# Reshaping a nanobody against a universal stress protein

The surface our nanobody covered was a patch of strand, loop and flanking helices, with hydrophobic side chains bordered by charged ones. It belonged to a universal stress protein family member from Anaerotignum. Every structure and binding effect here came from computer modelling and scoring, and none from experiment.

Our target: MKTKKENILVLVTAGKESKRFMELAKDAAKAGNGDLYILHVAQGENILESGEMYEMQRLANYGCRLGGQVCLCCEQDVAAYISRFAREKDITGVLLEPPVKKEKKSIWKELLERIAALLPPGTCLLSERELAAAAV

Our starting nanobody, the first running best: QVQLVESGGGLVQAGGTLKLSCAASGSNLRPIEMAWYRQAPGKQRELVASITWLHATTYADSVKGRFTISKDNAENTLYLRMNSLKPEDTAVYYCKATLNMYLELPDYWGQGTQVTVSS

Folding the sequences together gives this model.
Amino acid sequence: MKTKKENILVLVTAGKESKRFMELAKDAAKAGNGDLYILHVAQGENILESGEMYEMQRLANYGCRLGGQVCLCCEQDVAAYISRFAREKDITGVLLEPPVKKEKKSIWKELLERIAALLPPGTCLLSERELAAAAV
Amino acid sequence: QVQLVESGGGLVQAGGTLKLSCAASGSNLRPIEMAWYRQAPGKQRELVASITWLHATTYADSVKGRFTISKDNAENTLYLRMNSLKPEDTAVYYCKATLNMYLELPDYWGQGTQVTVSS
Repeated sequence: MKTKKENILVLVTAGKESKRFMELAKDAAKAGNGDLYILHVAQGENILESGEMYEMQRLANYGCRLGGQVCLCCEQDVAAYISRFAREKDITGVLLEPPVKKEKKSIWKELLERIAALLPPGTCLLSERELAAAAV
Repeated sequence: QVQLVESGGGLVQAGGTLKLSCAASGSNLRPIEMAWYRQAPGKQRELVASITWLHATTYADSVKGRFTISKDNAENTLYLRMNSLKPEDTAVYYCKATLNMYLELPDYWGQGTQVTVSS
């Protein structure tokens, strides 16, 4: 049996599906004998918008109860930050929670493409559907 | 664009062993799943073995105990070790990889490598 850990990073948005995405990532990390990392990266200069900060704190507390390491930050280039994070923490699998707003769907696809291009070699870009099916 | 190149096929006598390789290039991402398929003349392409990104494996009943699928992530290469080969294992063997791109799970296929098992 290989001894290498499968460290899992989940990017969350403070949406109503964020707890479920954290749980999927925890299950993947457990199955791979690795660590869980939970990340929220706001684009721009300020993540302290009213309501969003309190919701992210609530989700961060939940992520900690799952045994994950929770990181909250602001970055101008989210994909570059995720790539650096993945290298620094030896991330082997990345799960991304899609945005809640439909008008951002095309921006989301462009972001996903950039993340896929910048992730370290050997990293798996995980899908919600694949992970949910594996839990059965 | 992902490219898969199979190698290691050839002619072998019944009872023999072969090791197939499939080298993946064009993407640095680890596939969610990789698999070997085979197609004998006049038959449909069938699954032989698959392996997930967490190393969970599945085998066709006809090859269980004889074939072993494995993957080397450092070399981005999929393997199939085939022991106790039988004439009915004669087929073109294809490598398949599934990657998550755009939340779509496209499959990529190699060109295939011929395995011929003589009696």

## Leucine 103 to tryptophan, leucine 105 to histidine

We began in the binder's CDR3 loop, where Leu103 rested on target Leu112 and Leu105 grazed target Ser127. With tryptophan and histidine swapped in, predicted binding hardly moved, so we kept the original. Trp103 spread across target Trp108, Lys109 and Leu112, and His105 hydrogen-bonded to target Arg129. Binder Asn100 lost one hydrogen bond and gained another. Extra contact alone was evidently not enough.

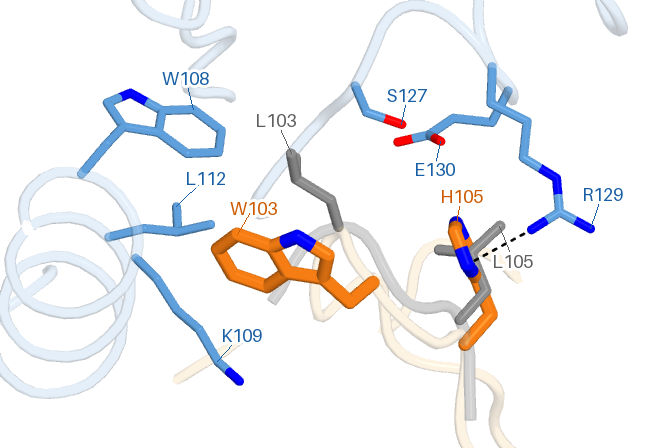
Leucine 103 to tryptophan and leucine 105 to histidine, with old side chains gray, new ones orange, and target residues including Trp108, Leu112 and Arg129 blue. In every panel, a dashed line is a polar contact in that particular model; the text counts only contacts that most of the models share.

## Isoleucine 32 to valine, tyrosine 102 to valine

This mutant shrank both Ile32, a CDR1 residue against target Cys124 and Glu130, and Tyr102, a CDR3 residue against target Lys109 and Glu113. It scored about level with the running best and was set aside. Val32 retained Glu130, while Val102 met target Leu112 and Ser127, suggesting that neither larger side chain was essential.

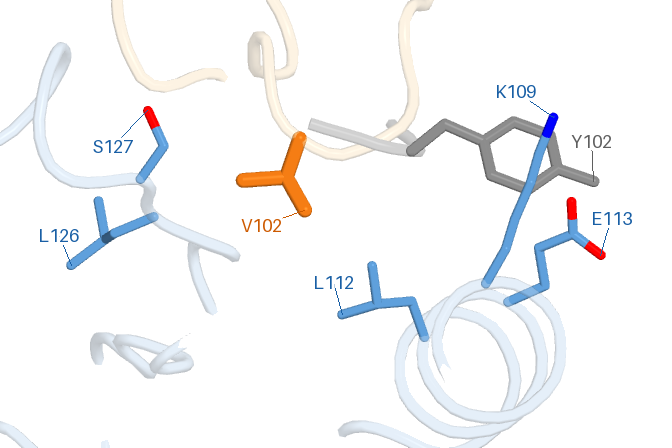
Tyrosine 102 to valine, with target Lys109, Leu112, Glu113 and Ser127.

## Isoleucine 32 to phenylalanine

Next Ile32, still against target Cys124 and Glu130, became phenylalanine. The mutant was a far poorer predicted binder and was dropped. No reliable binding arrangement emerged; perhaps the ring was too bulky to fit beside the target strand.

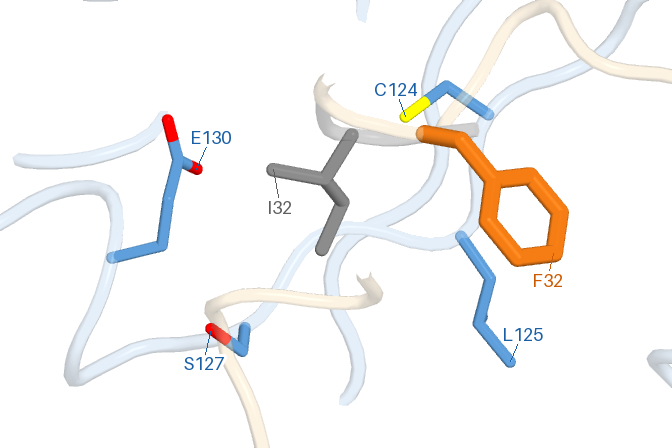
Isoleucine 32 to phenylalanine, laid onto the earlier pose beside target Cys124 and Glu130.

## Leucine 29 to tyrosine, leucine 54 to lysine

Tyrosine replaced CDR1's Leu29, which nestled against target Ala116 and Leu119, and lysine replaced CDR2's Leu54, which touched target Glu6. The modelled interface deteriorated sharply, and neither swap survived. The binder could not be placed with confidence. A large polar ring may have suited that hydrophobic spot badly, though the lysine could also have been responsible.

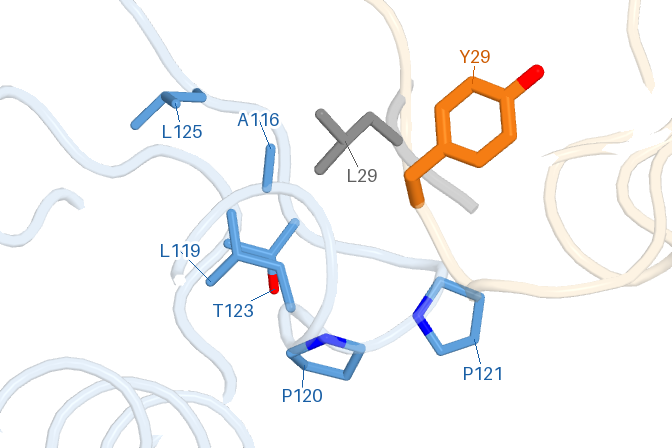
Leucine 29 to tyrosine, with target Ala116, Leu119 and Leu125.

## Isoleucine 32 to histidine, asparagine 100 to isoleucine

Here histidine took Ile32's place by target Cys124 and Glu130. Isoleucine replaced CDR3's Asn100, which hydrogen-bonded to the backbone of target Leu125 and Leu126. The score was essentially unchanged, and the running best stood. His32 touched Glu130, and Ile100 lay against target Leu126 and Ser127, where packing may have compensated for the missing hydrogen bonds.

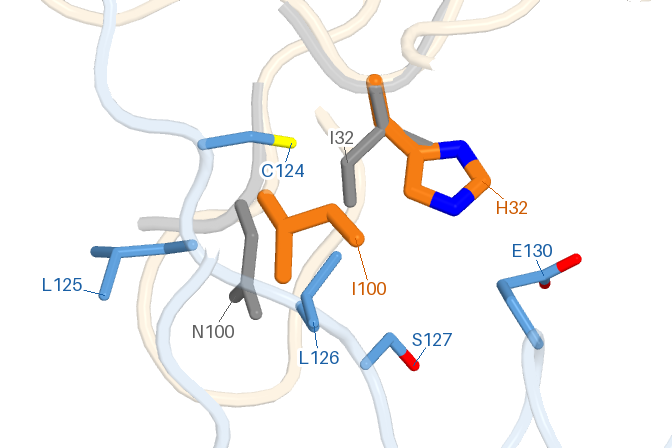
Isoleucine 32 to histidine and asparagine 100 to isoleucine, with target Cys124 through Ser127 and Glu130.

## Leucine 29 to isoleucine, leucine 103 to valine

Leu29, on target Ala116 and Leu119, became isoleucine, and Leu103, on target Leu112, became valine. This mutant was inferior by the score, so both leucines stayed. Ile29 added target Leu125 to its contacts, but Val103 had no lasting partner, and binder Arg30 approached the similarly charged target Lys4. Either lost packing or repulsion might explain the decline.

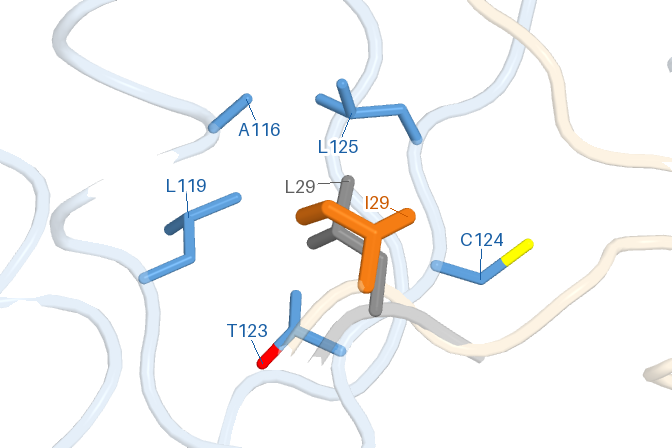
Leucine 29 to isoleucine, with target Ala116, Leu119 and Leu125.

## Asparagine 100 to valine

A lone swap to valine removed the amide through which Asn100 bonded to the backbone of target Leu125 and Leu126. Predicted binding held steady, and asparagine remained in the running best. Val100 leaned on both leucines and target Ser127, again suggesting that nonpolar packing could substitute for hydrogen bonding here.

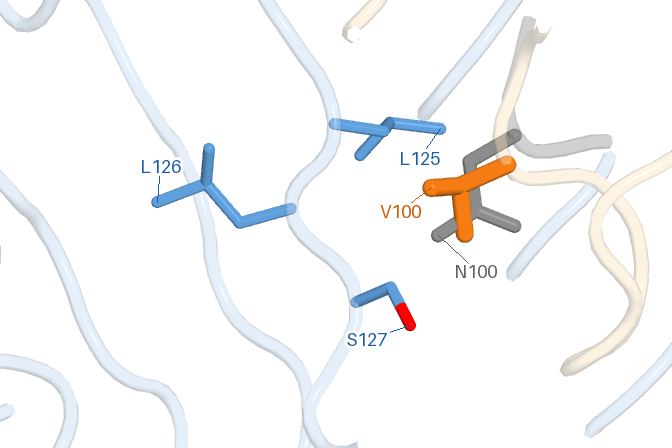
Asparagine 100 to valine, with target Leu125, Leu126 and Ser127.

## Isoleucine 32 to valine, histidine 55 to arginine

Ile32, against target Cys124 and Glu130, became valine, while CDR2's His55, only brushing target Glu6, became arginine. The result was a better predicted binder and our new running best. Val32 kept its Glu130 contact, and Arg55 formed a salt bridge with Glu6. That long, positive side chain offered a plausible explanation, although its swap was never tested alone.

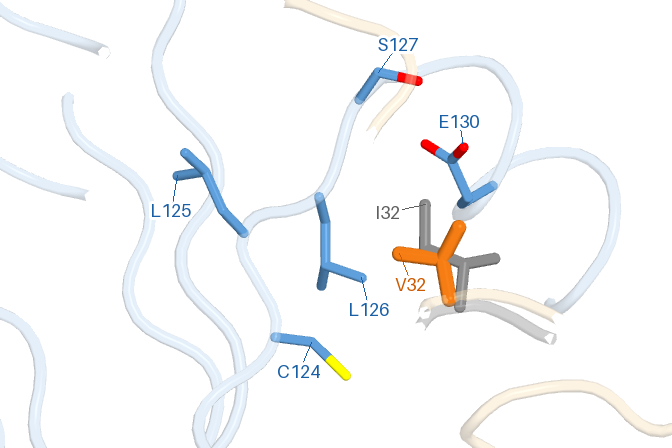
Isoleucine 32 to valine, with target Cys124, Leu126 and Glu130.

## Methionine 101 to leucine

In that design, CDR3's Met101 lay against target Glu130. Swapping it for leucine gave a mutant expected to be a weaker binder, so methionine stayed. Leu101 touched the same glutamate, and the contacts left the loss unexplained.

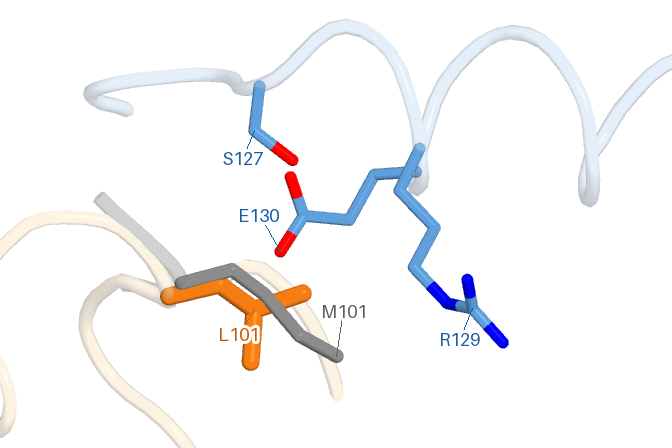
Methionine 101 to leucine, with target Ser127, Arg129 and Glu130.

## Arginine 30 to lysine, arginine 55 to tyrosine

Both binder arginines formed salt bridges with target Glu6. Arg30, in CDR1, also touched target Gly122 and Cys124 and paired backbones with Thr123. With lysine and tyrosine in their places, the mutant was far inferior by the score and was discarded. Lys30 preserved the packing and backbone bond, but Tyr55 made no stable contact. Both salt bridges vanished, which probably drove the decline.

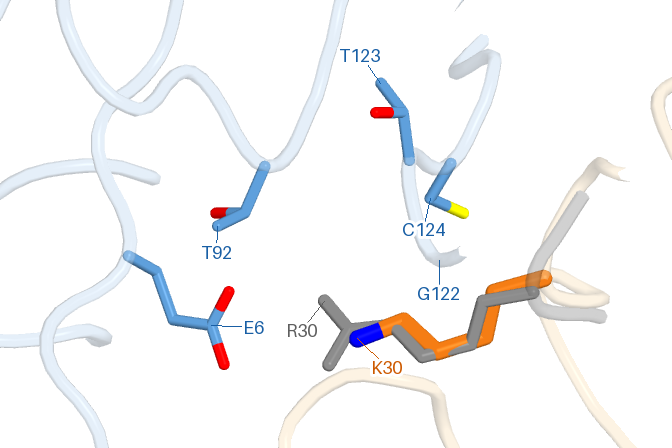
Arginine 30 to lysine, with target Glu6, Gly122, Thr123 and Cys124.

## Threonine 52 to asparagine, tyrosine 102 to proline

Asparagine replaced CDR2's Thr52, which had no regular target partner. Proline replaced Tyr102, which by now bonded to the backbone of target Leu96 and Leu126 and touched neighbors including Trp108 and Leu112. The modelled interface improved, and both swaps went forward. Asn52 remained unengaged, Pro102 touched only Leu112, and binder Leu54 moved from target Glu6 to Ala31. The contacts offered no clear explanation, though proline may have steadied the loop.

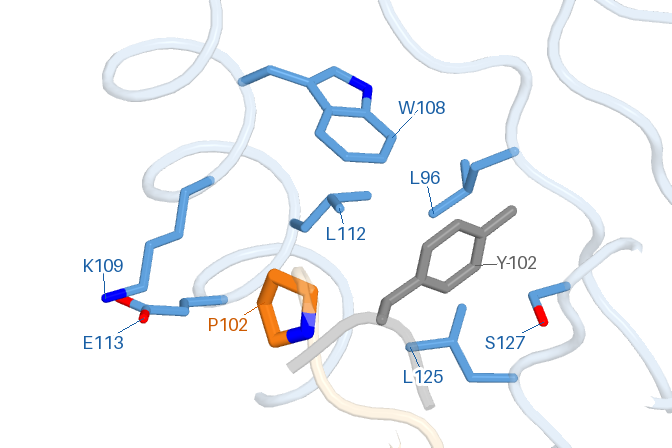
Tyrosine 102 to proline, with target Leu96, Trp108, Leu112 and Leu125.

## Asparagine 52 to lysine, glutamate 104 to asparagine

The unengaged Asn52 then became lysine, and CDR3's Glu104, which skimmed target Arg129, became asparagine. We got a poorer predicted binder and kept neither swap. Neither new residue held on to the target. Binder Arg55 recovered a lapsed salt bridge with target Glu6, but binder Leu29 lost target Thr123 and Leu125, and binder Arg30 lost its bond to target Thr92. The harm may therefore have been indirect.

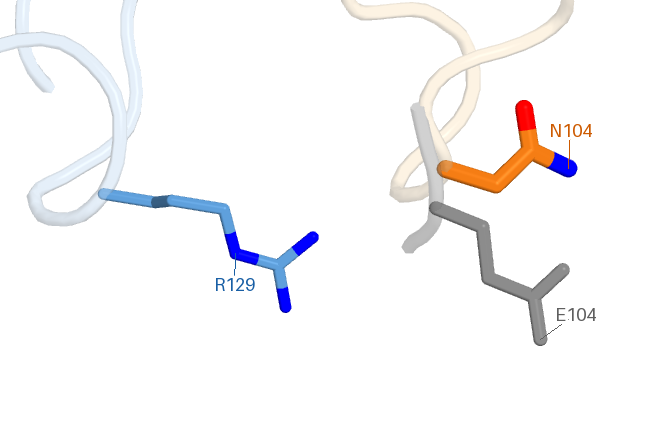
Glutamate 104 to asparagine, with target Arg129.

## Proline 102 to arginine

Pro102, resting on target Leu112, was swapped for arginine. This mutant was superior by the score and became the running best. Yet Arg102 only grazed Leu112, so direct contacts did not account for the gain. Attraction to nearby target Glu113 was conceivable, but no such salt bridge appeared in this model.

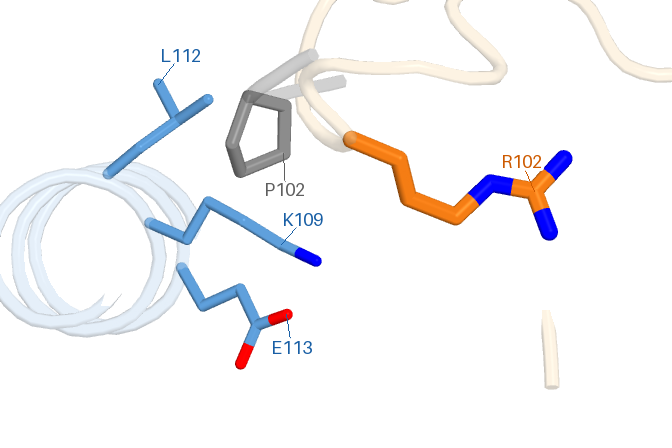
Proline 102 to arginine, with target Lys109, Leu112 and Glu113.

## Arginine 30 to methionine, leucine 54 to tryptophan

Methionine replaced Arg30, which bridged to target Glu6 and bonded to the backbone of Thr92, Gly122 and Thr123. Tryptophan replaced Leu54, on target Ala31. The modelled interface deteriorated greatly, and the running best stood. The binder shifted position, with neither new residue making lasting contact. Lost charge pairing, added bulk or both could have displaced it.

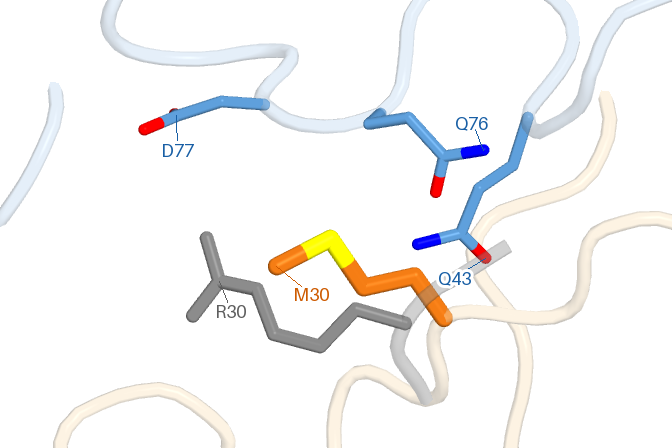
Arginine 30 to methionine, with the old binder laid onto the new pose and target Gln43, Gln76 and Asp77 drawn.

## Valine 32 to leucine, leucine 54 to isoleucine

Val32, now against target Cys124, Leu126 and Glu130, grew to leucine, while Leu54, on target Ala31, became isoleucine. This mutant was expected to be a weaker binder and went no further. Ile54 added target Glu6, but Leu32 and binder Asn100 both lost Glu130, and binder Arg30 left target Thr92 and neared the positive Lys4. Those disturbances may have outweighed a new salt bridge from binder Arg102 to target Glu113.

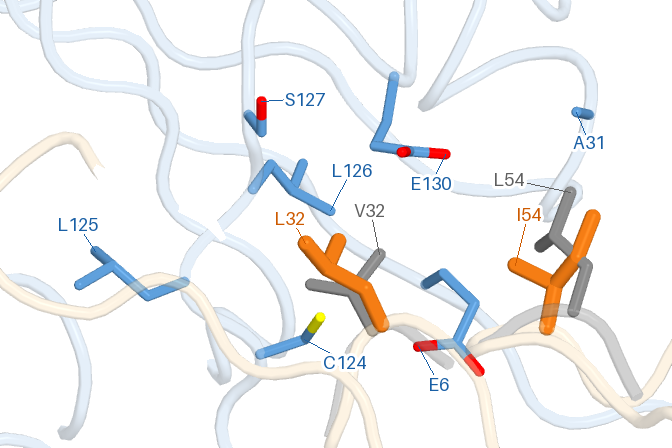
Valine 32 to leucine and leucine 54 to isoleucine, with target Glu6, Ala31, Cys124, Leu126 and Glu130.

## Arginine 30 to phenylalanine

Phenylalanine alone replaced Arg30, with its salt bridge to target Glu6 and its hydrogen bonds to the target backbone. A much poorer predicted binder resulted, and arginine stayed. The model found no dependable placement, plausibly because a nonpolar ring could supply neither the charge nor the side-chain hydrogen bonds.

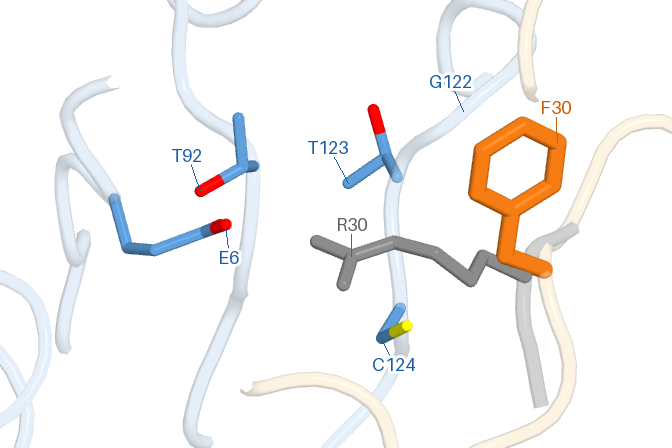
Arginine 30 to phenylalanine, with target Glu6, Thr92, Gly122 and Thr123.

## The swaps carried forward

The overall best combined isoleucine 32 to valine, threonine 52 to asparagine, histidine 55 to arginine and, by way of proline, tyrosine 102 to arginine. It was a far better predicted binder than the start, with a confidently modelled interface.

Its sequence: QVQLVESGGGLVQAGGTLKLSCAASGSNLRPVEMAWYRQAPGKQRELVASINWLRATTYADSVKGRFTISKDNAENTLYLRMNSLKPEDTAVYYCKATLNMRLELPDYWGQGTQVTVSS

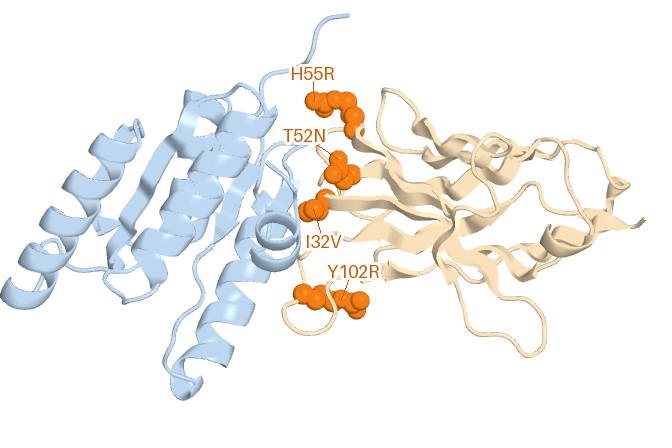
The whole final complex, target pale blue and binder pale orange, with side chains that differ from the start as orange spheres.

So what did this target want? The predictions favored arginines at binder positions 30 and 55, facing target Glu6. Around them sat hydrophobic packing: binder Leu29 on target Ala116, Leu119 and Leu125, a compact Val32 on target Cys124 and Leu126, and Leu54 on target Ala31. Binder Trp53 covered target Ile8, Ala28 and the Cys124 strand, and binder Asn28 paired backbones with target Gly122, although neither was varied.

CDR3 was more permissive. Position 100 accepted hydrogen bonding or branched nonpolar packing, while the predictions preferred methionine to leucine at 101 and arginine to proline at 102. Binder Glu104 finished in a salt bridge with target Lys109.

Above all, the predictions argued against replacing Arg30, since every mutant lacking it fared far worse. They also disfavored phenylalanine at 32 and, less certainly because those swaps came in pairs, large aromatic rings at 29 and 54.